The target was the DUF2019 domain-containing protein from Butyricimonas virosa.

Target sequence: MRKIKNVEDALILFESNVDIIHECSKSGNYRKGNRAYDHVETIVKYLLENNAIESLKTFYESSDLYLRLSAAVYLAPLDSENCYKIIKEIMDADEGWASFDAKYTLKEWSKLSDPKVYDRILAK

Starting nanobody sequence: QVKLQESGGGLVQPGESLTLSCAVSVRDEDDQVMGWYRQAPGKQREMVASIMDVGLTLYLDSVKGRFTVSRDNTKNTVKLQMNSLKPEDTAIYYCNASEMEVRKRIYYWGQGTQVTVSS

Co-folded model of the target and the binder:
């Protein structure tokens, strides 16, 4: 992954890597998908270090359900009630990988929404 | 560890049916996603069908209505019923299991079984 220049660039990279993860789920290219997951954590760490994690809220209303899901996942420690509603709406849409992954996400909700998640990401 | 073994591939005529089966030797949790991917020569591997422990399914659009994925949690098996087979369904079919952590998916693969539909 290229060097993150600023918050706007971090958001572009976030969207790009989330798209790679989505396509790798469809193709089963797990090595590329896992690298894209690692890139997303690096981007989220950058956003946390720059007090800009809330910039991911720009994706809450995306027409791309997978991008909405992914943003809600990383905002859950901060915005748990709103993120739960968003993820549940995606699950209830019953459409493709996004809805499938939303169901798994809600099974792990207590882990996902734990405020200590950010401490773990920052420690990497 | 999760180990997967496919069976049921073969050579068939267009319009015929096949059933693929996959035995999983060890499962980690109740929440594994299992399913089938395929790869035709010169093409990228693609998801064909996926199934959760509670029977929720997801299908590749081109196989909807023709293919059915199912799982038997008591025998730790997943099956793919393939009806109305077409030459474009010719591929190596891979059984898949995956575990989902909050941010990352971990994949396990079978060795693959060849399905050939005569043209």

All structures and binding outcomes described here were predicted by computer, not measured.

## Step 1: M100R and R105K

With M100R and R105K in CDR3, predicted binding was stronger than for the starting design. R100 kept methionine's packing against target Y104 and took over the salt bridge to target D101 from position 105. K105 instead hydrogen-bonded to target S25 and, through its backbone, N34. Neither substitution could be credited alone. The variant became the template, the best design so far and the basis for subsequent changes.

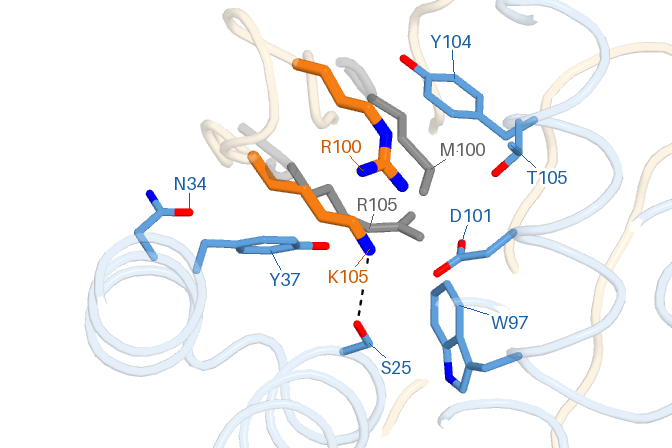
M100R and R105K, with old side chains gray, new ones orange and target residues, including S25, N34, D101 and Y104, blue. Here and below, any dashes link polar atoms that lie close in one sampled model; some don't hold up in repeat predictions, and the text doesn't count them.

## Step 2: K104Y

Once K104Y was made in CDR3, the modelled interaction was about as strong as before, and the template was retained. Lysine had lain against target N34 and Y37 and paired with D38. Tyrosine kept only the Y37 contact, its aromatic surface perhaps offsetting the losses.

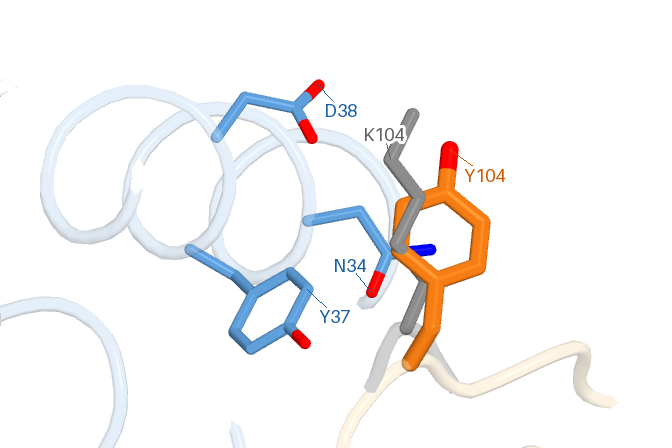
K104Y beside target N34, Y37 and D38.

## Step 3: M52W

The predicted affinity conferred by M52W in CDR2 roughly equalled the template's, so methionine stayed. It had touched target F100 and Y104, whereas the larger indole met K103, Y104 and K107. Binder L56 picked up F100, possibly compensating.

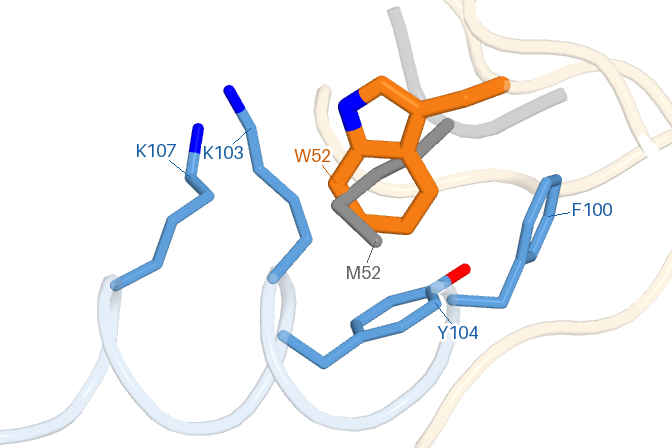
M52W beside target F100, K103, Y104 and K107.

## Step 4: I51M

The I51M variant was expected to bind about as well as the template and was set aside. Both side chains at this CDR2 position merely grazed target F100, apparently leaving little to gain or lose.

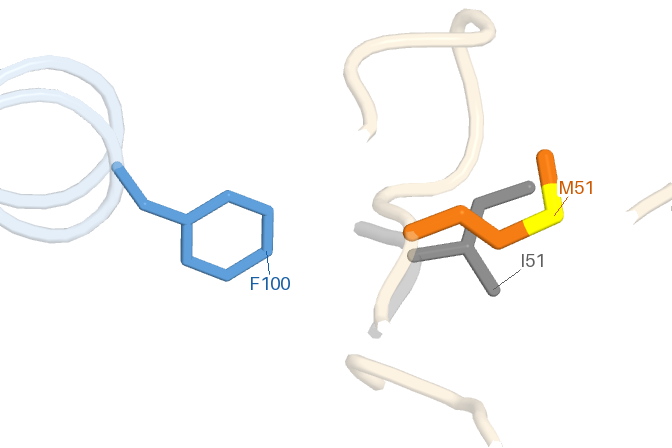
I51M near target F100.

## Step 5: D31N and Y107W

With D31N in CDR1 and Y107W in CDR3, computed binding was about the same, and neither was kept. N31 removed a negative charge near target E108 but found no steady partner. W107 retained tyrosine's contact with target Y30 but not G28, and binder K105 lost its hydrogen bond to target S25. Gains and losses may have cancelled.

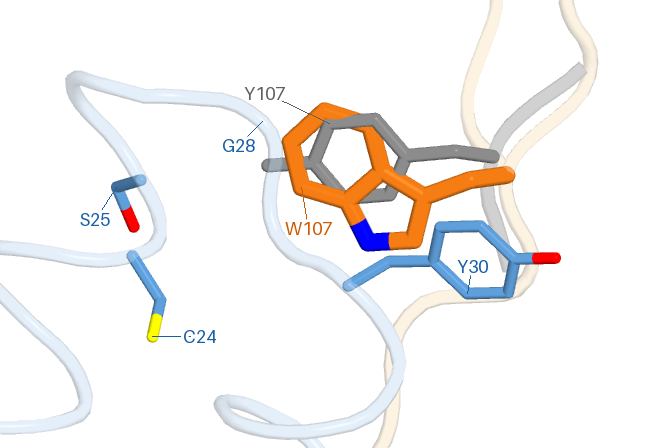
Y107W beside target S25, G28 and Y30.

## Step 6: K104D and K105R

Once K104D and K105R were made in CDR3, the predicted interaction was undermined, and the template stood. D104 replaced a salt bridge to target D38 with two neighboring negative charges, a plausible penalty. However, R105 also traded hydrogen bonds with target S25 and N34 for a salt bridge to D101, so the cause was not isolated.

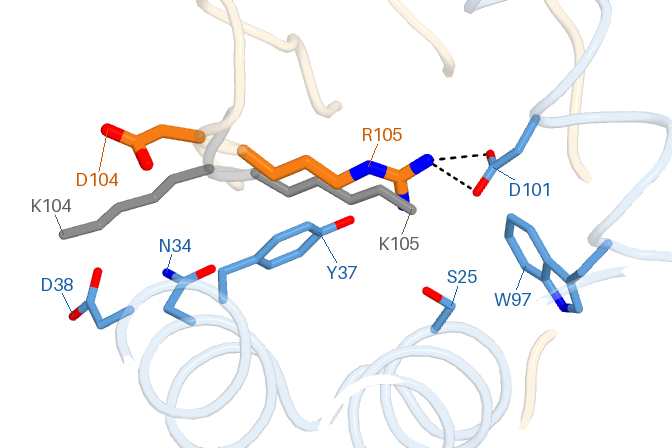
K104D and K105R beside target S25, N34, D38 and D101.

## Step 7: Y107N

The computed affinity conferred by Y107N approximately matched the template's, and tyrosine remained. Asparagine lost target G28 but still rested against Y30, while binder R45 and R103 gained hydrogen bonds to target G28 and Y74, respectively. An aromatic ring seemed dispensable here.

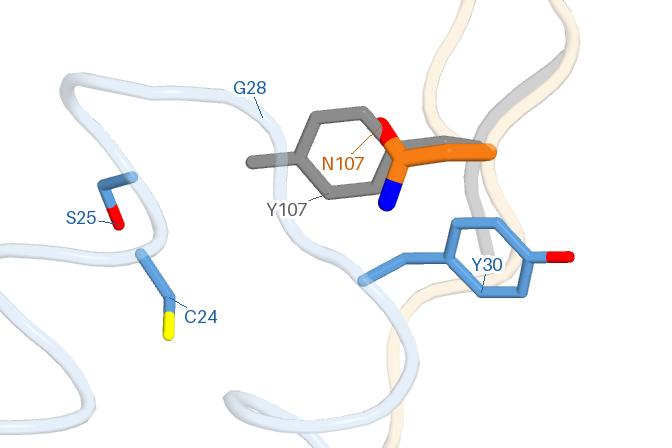
Y107N beside target S25, G28 and Y30.

## Step 8: D31F

The D31F variant was predicted to bind more avidly than the template and replaced it. Phenylalanine removed the like charge near target E108 but made no lasting contact itself, while binder L56 gained packing against target F100. Relief of repulsion may have helped, yet the pair containing D31N had removed the same charge without benefit. The contacts did not fully explain the gain.

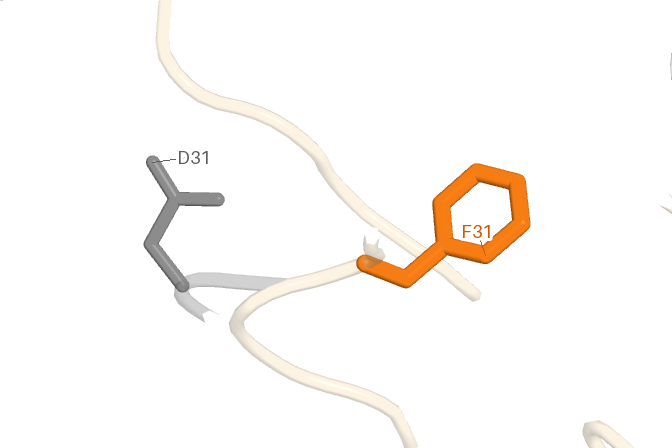
D31F, with the old binder laid onto the new pose and no target residue close enough to draw.

## Step 9: D53I

With D53I in CDR2, predicted binding was far weaker than for the template, which was retained. Aspartate had formed a salt bridge with target K107, whereas uncharged isoleucine engaged nothing consistently. This single substitution suggested that the ion pair was a major anchor.

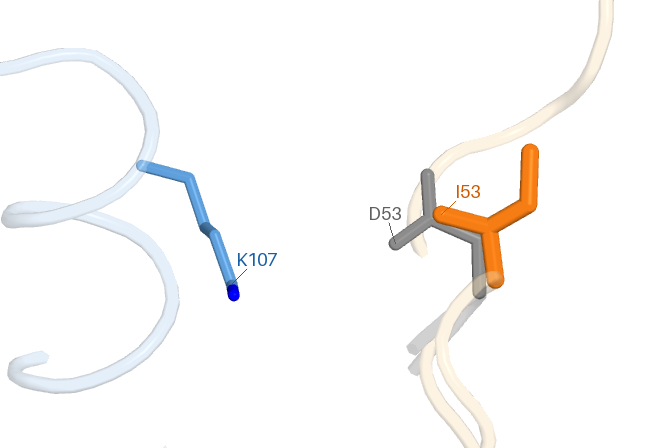
D53I near target K107.

## Step 10: M52W

Once M52W was made on the template carrying F31, the modelled interaction was severely undermined, and the variant was discarded. Methionine had rested against target F100 and K103, but with tryptophan no reliable binding arrangement emerged. The contacts could not explain the contrast with step 3, a warning that tolerance need not transfer between backgrounds.

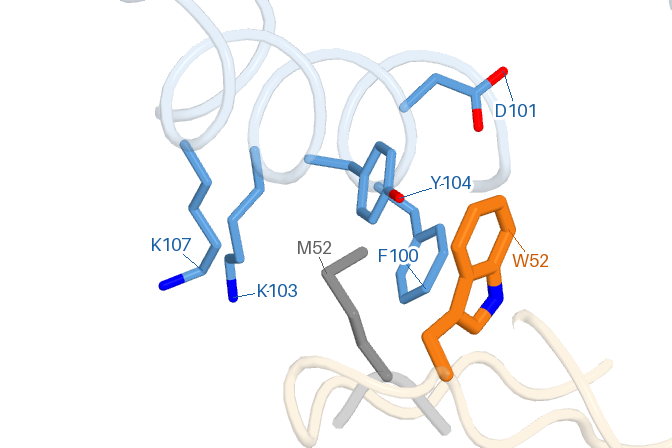
M52W with target F100, D101, K103, Y104 and K107.

## Step 11: V33Q and R103G

The predicted affinity conferred by V33Q in CDR1 and R103G in CDR3 trailed the template's, and the pair was dropped. Polar glutamine lost valine's hydrophobic contact with target F100. Arginine had reached target Y37, V73 and Y74, whereas glycine only brushed Y37. Either loss could have mattered.

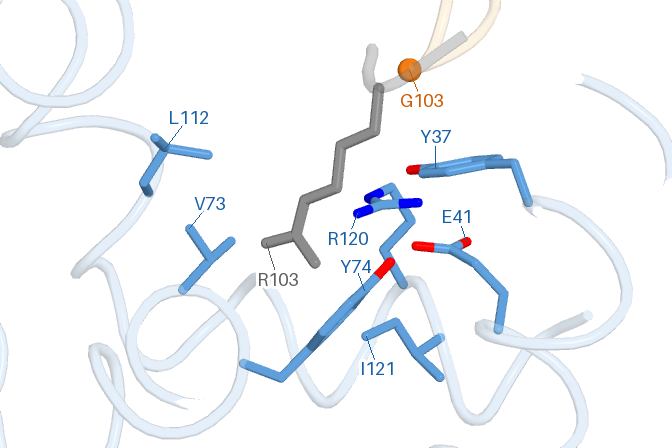
R103G near target Y37, E41, V73 and Y74.

## Step 12: R100K

The R100K variant was expected to bind less avidly than the template, so arginine stayed. Both residues were positive and lay against target Y104, leaving the difference unexplained by contacts. Arginine's flat guanidinium group may have suited the aromatic ring better.

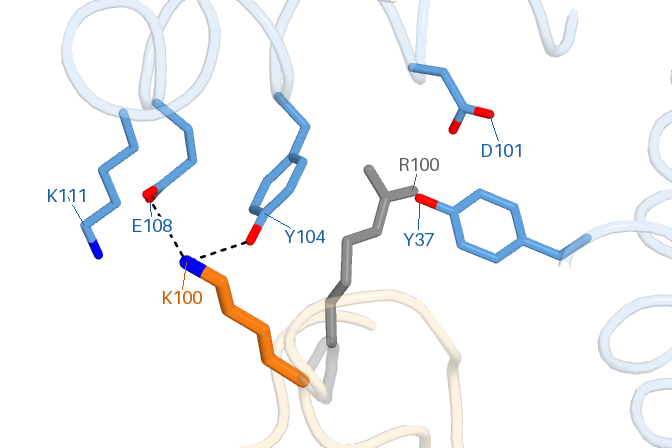
R100K beside target D101, Y104 and E108.

## Step 13: Q32D and R103G

With Q32D in CDR1 and R103G in CDR3, computed binding was stronger, and both entered the template. D32 preserved glutamine's packing against target Y104 and added a salt bridge to K107. G103 again gave up target V73 and Y74 and scarcely reached Y37. The new ion pair offered the likelier explanation, although neither substitution was tested alone.

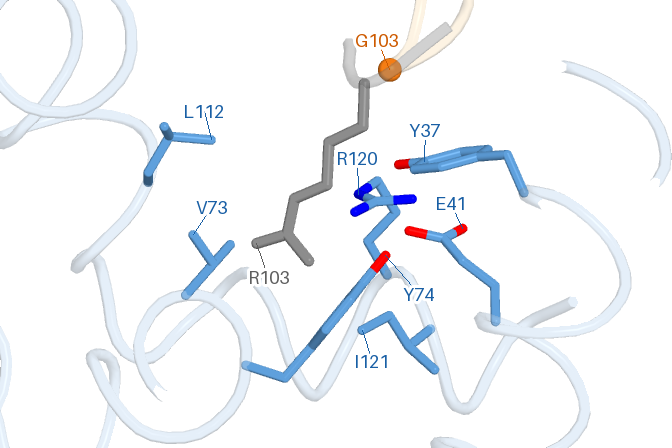
R103G with target Y37, E41, V73 and Y74.

## Step 14: D53T and K104Y

Once D53T and K104Y were made, the predicted interaction was weakened, and both were rejected. T53 lost the salt bridge to target K107. Binder Y104 maintained packing against target N34 and Y37 but met D38 with a hydrogen bond instead of an ion pair. Steps 2 and 9 pointed toward position 53 as the cause, though on earlier templates.

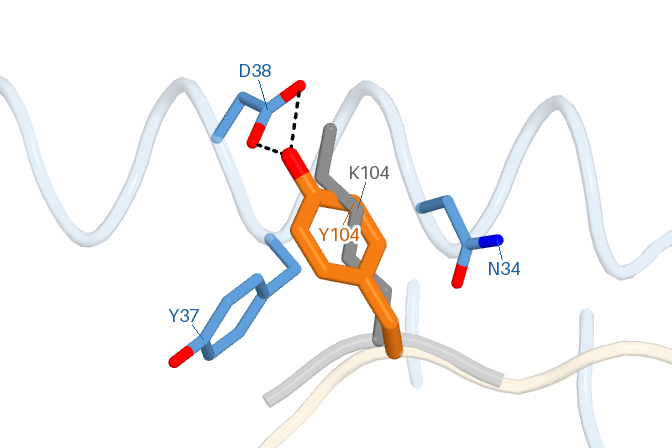
K104Y with target N34, Y37 and D38.

## Step 15: D32I and K105R

The modelled affinity conferred by D32I and K105R fell far below the template's, and neither was adopted. I32 still touched target Y104 but could not pair with K107. R105 kept the hydrogen bonds to target S25 and N34 and added a salt bridge to D101. One ion pair apparently could not stand in for another.

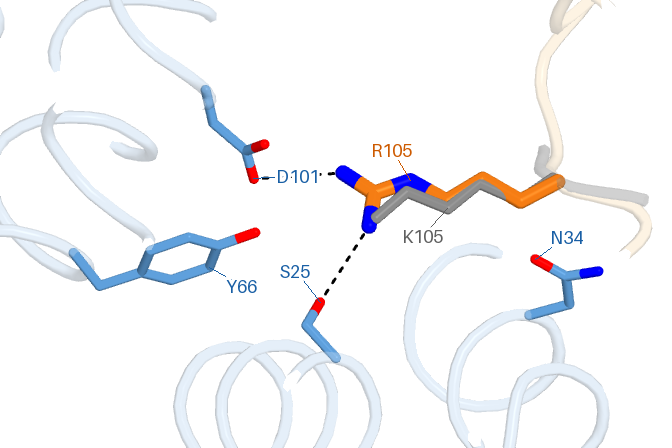
K105R beside target S25, N34 and D101.

## Step 16: S50D and T57V

The variant with S50D and T57V in CDR2 was predicted to bind far less avidly, leaving the template unchanged. Serine had sat against target F100 and threonine had skimmed it, but neither replacement held a steady contact. Placing a carboxylate near that hydrophobic ring may have been costly.

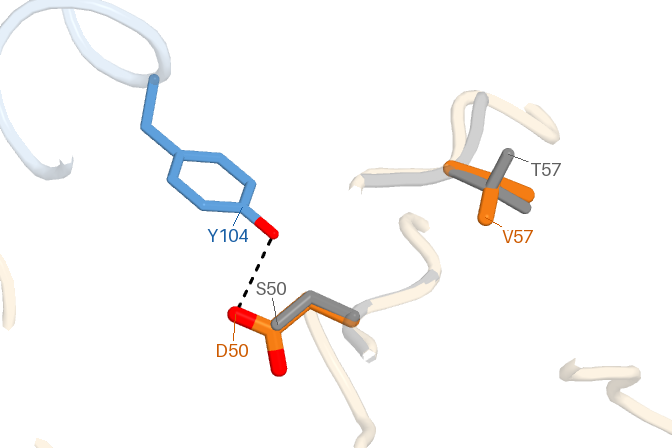
S50D and T57V with target Y104, the old binder laid onto the new pose.

## Step 17: K104N and I106L

With K104N and I106L in CDR3, computed binding was much weaker, and the template stood. Shorter, neutral N104 lost target Y37 and the D38 salt bridge, hardly reaching N34. L106 lost a marginal contact with target Y30. Position 104 seemed the likelier cause, since asparagine, unlike the tolerated tyrosine, surrendered packing as well as charge.

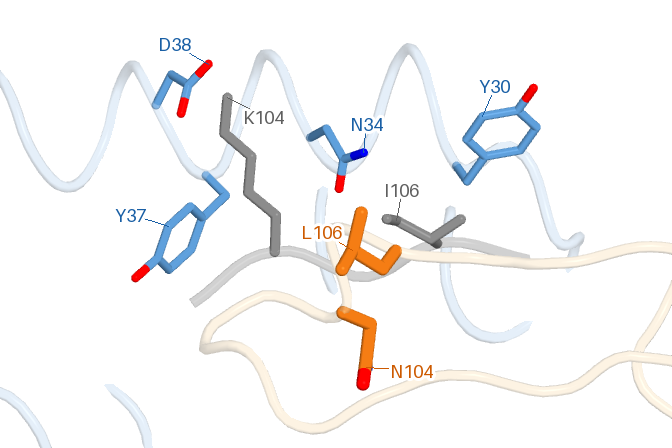
K104N and I106L beside target Y30, N34, Y37 and D38.

## Step 18: S50N and T57R

Once S50N and T57R were made, the predicted interaction was greatly undermined, and the pair was discarded. The nanobody adopted a different pose, with both positions leaving target F100. N50 only grazed target N34, while R57 lay against target Y104 and formed a salt bridge with E108. These contacts apparently did not repay the loss of the original arrangement.

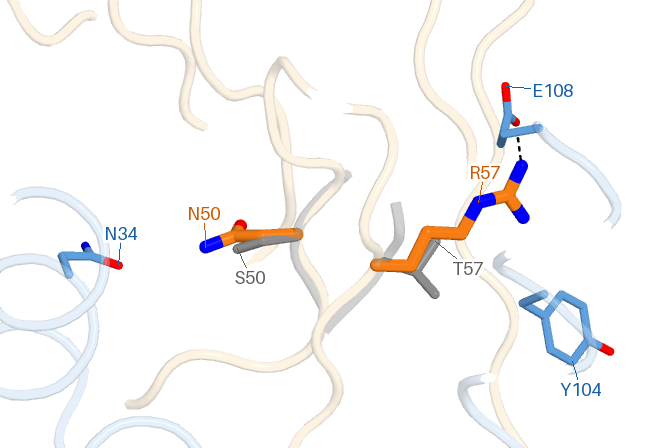
S50N and T57R with target N34, Y104 and E108, the old binder laid onto the new pose.

## The final design

The best design was the template from step 13, carrying D31F, Q32D, M100R, R103G and R105K. Its predicted binding was far stronger than that of the starting nanobody, and its interface was modelled with confidence.

Final sequence: QVKLQESGGGLVQPGESLTLSCAVSVRDEDFDVMGWYRQAPGKQREMVASIMDVGLTLYLDSVKGRFTVSRDNTKNTVKLQMNSLKPEDTAIYYCNASEREVGKKIYYWGQGTQVTVSS

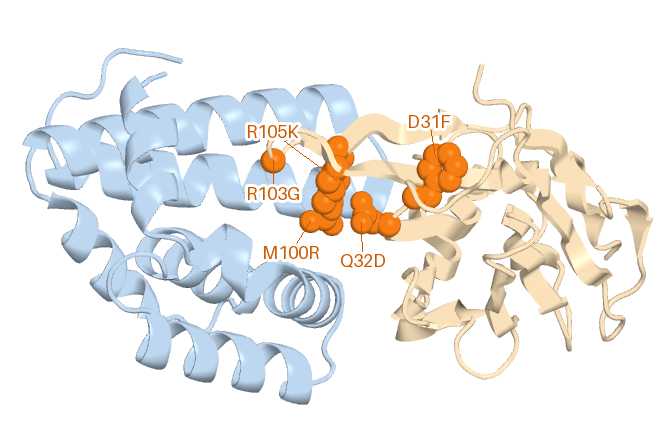
The final complex, with the target pale blue, the binder pale orange and side chains that differ from the start as orange spheres.

## What the predictions favored

The predictions favored a compact, uncharged surface around target F100, supplied by binder V33, S50, M52, L56 and L58. Complementary charges flanked it: binder D32 and D53 both paired with target K107, and binder R100 paired with target D101 while resting against Y104. Binder position 104 suited a side chain able to reach target Y37, with lysine also pairing with D38.

Binder K105 hydrogen-bonded to target S25 and N34. The binder's framework residues Y37, Q44, R45, M47 and W109 held the target's S25 to G28 stretch, partly through backbone hydrogen bonds, but were never varied. Binder positions 51 and 107 tolerated the replacements tried, and the best design managed with glycine at 103 and no steady contact from F31.

The predictions argued against removing either aspartate facing target K107, exchanging binder R100 for lysine, or assuming that tryptophan would be tolerated at 52. Less directly, paired substitutions warned against aspartate or asparagine at binder positions 50 and 104, and glutamine at 33.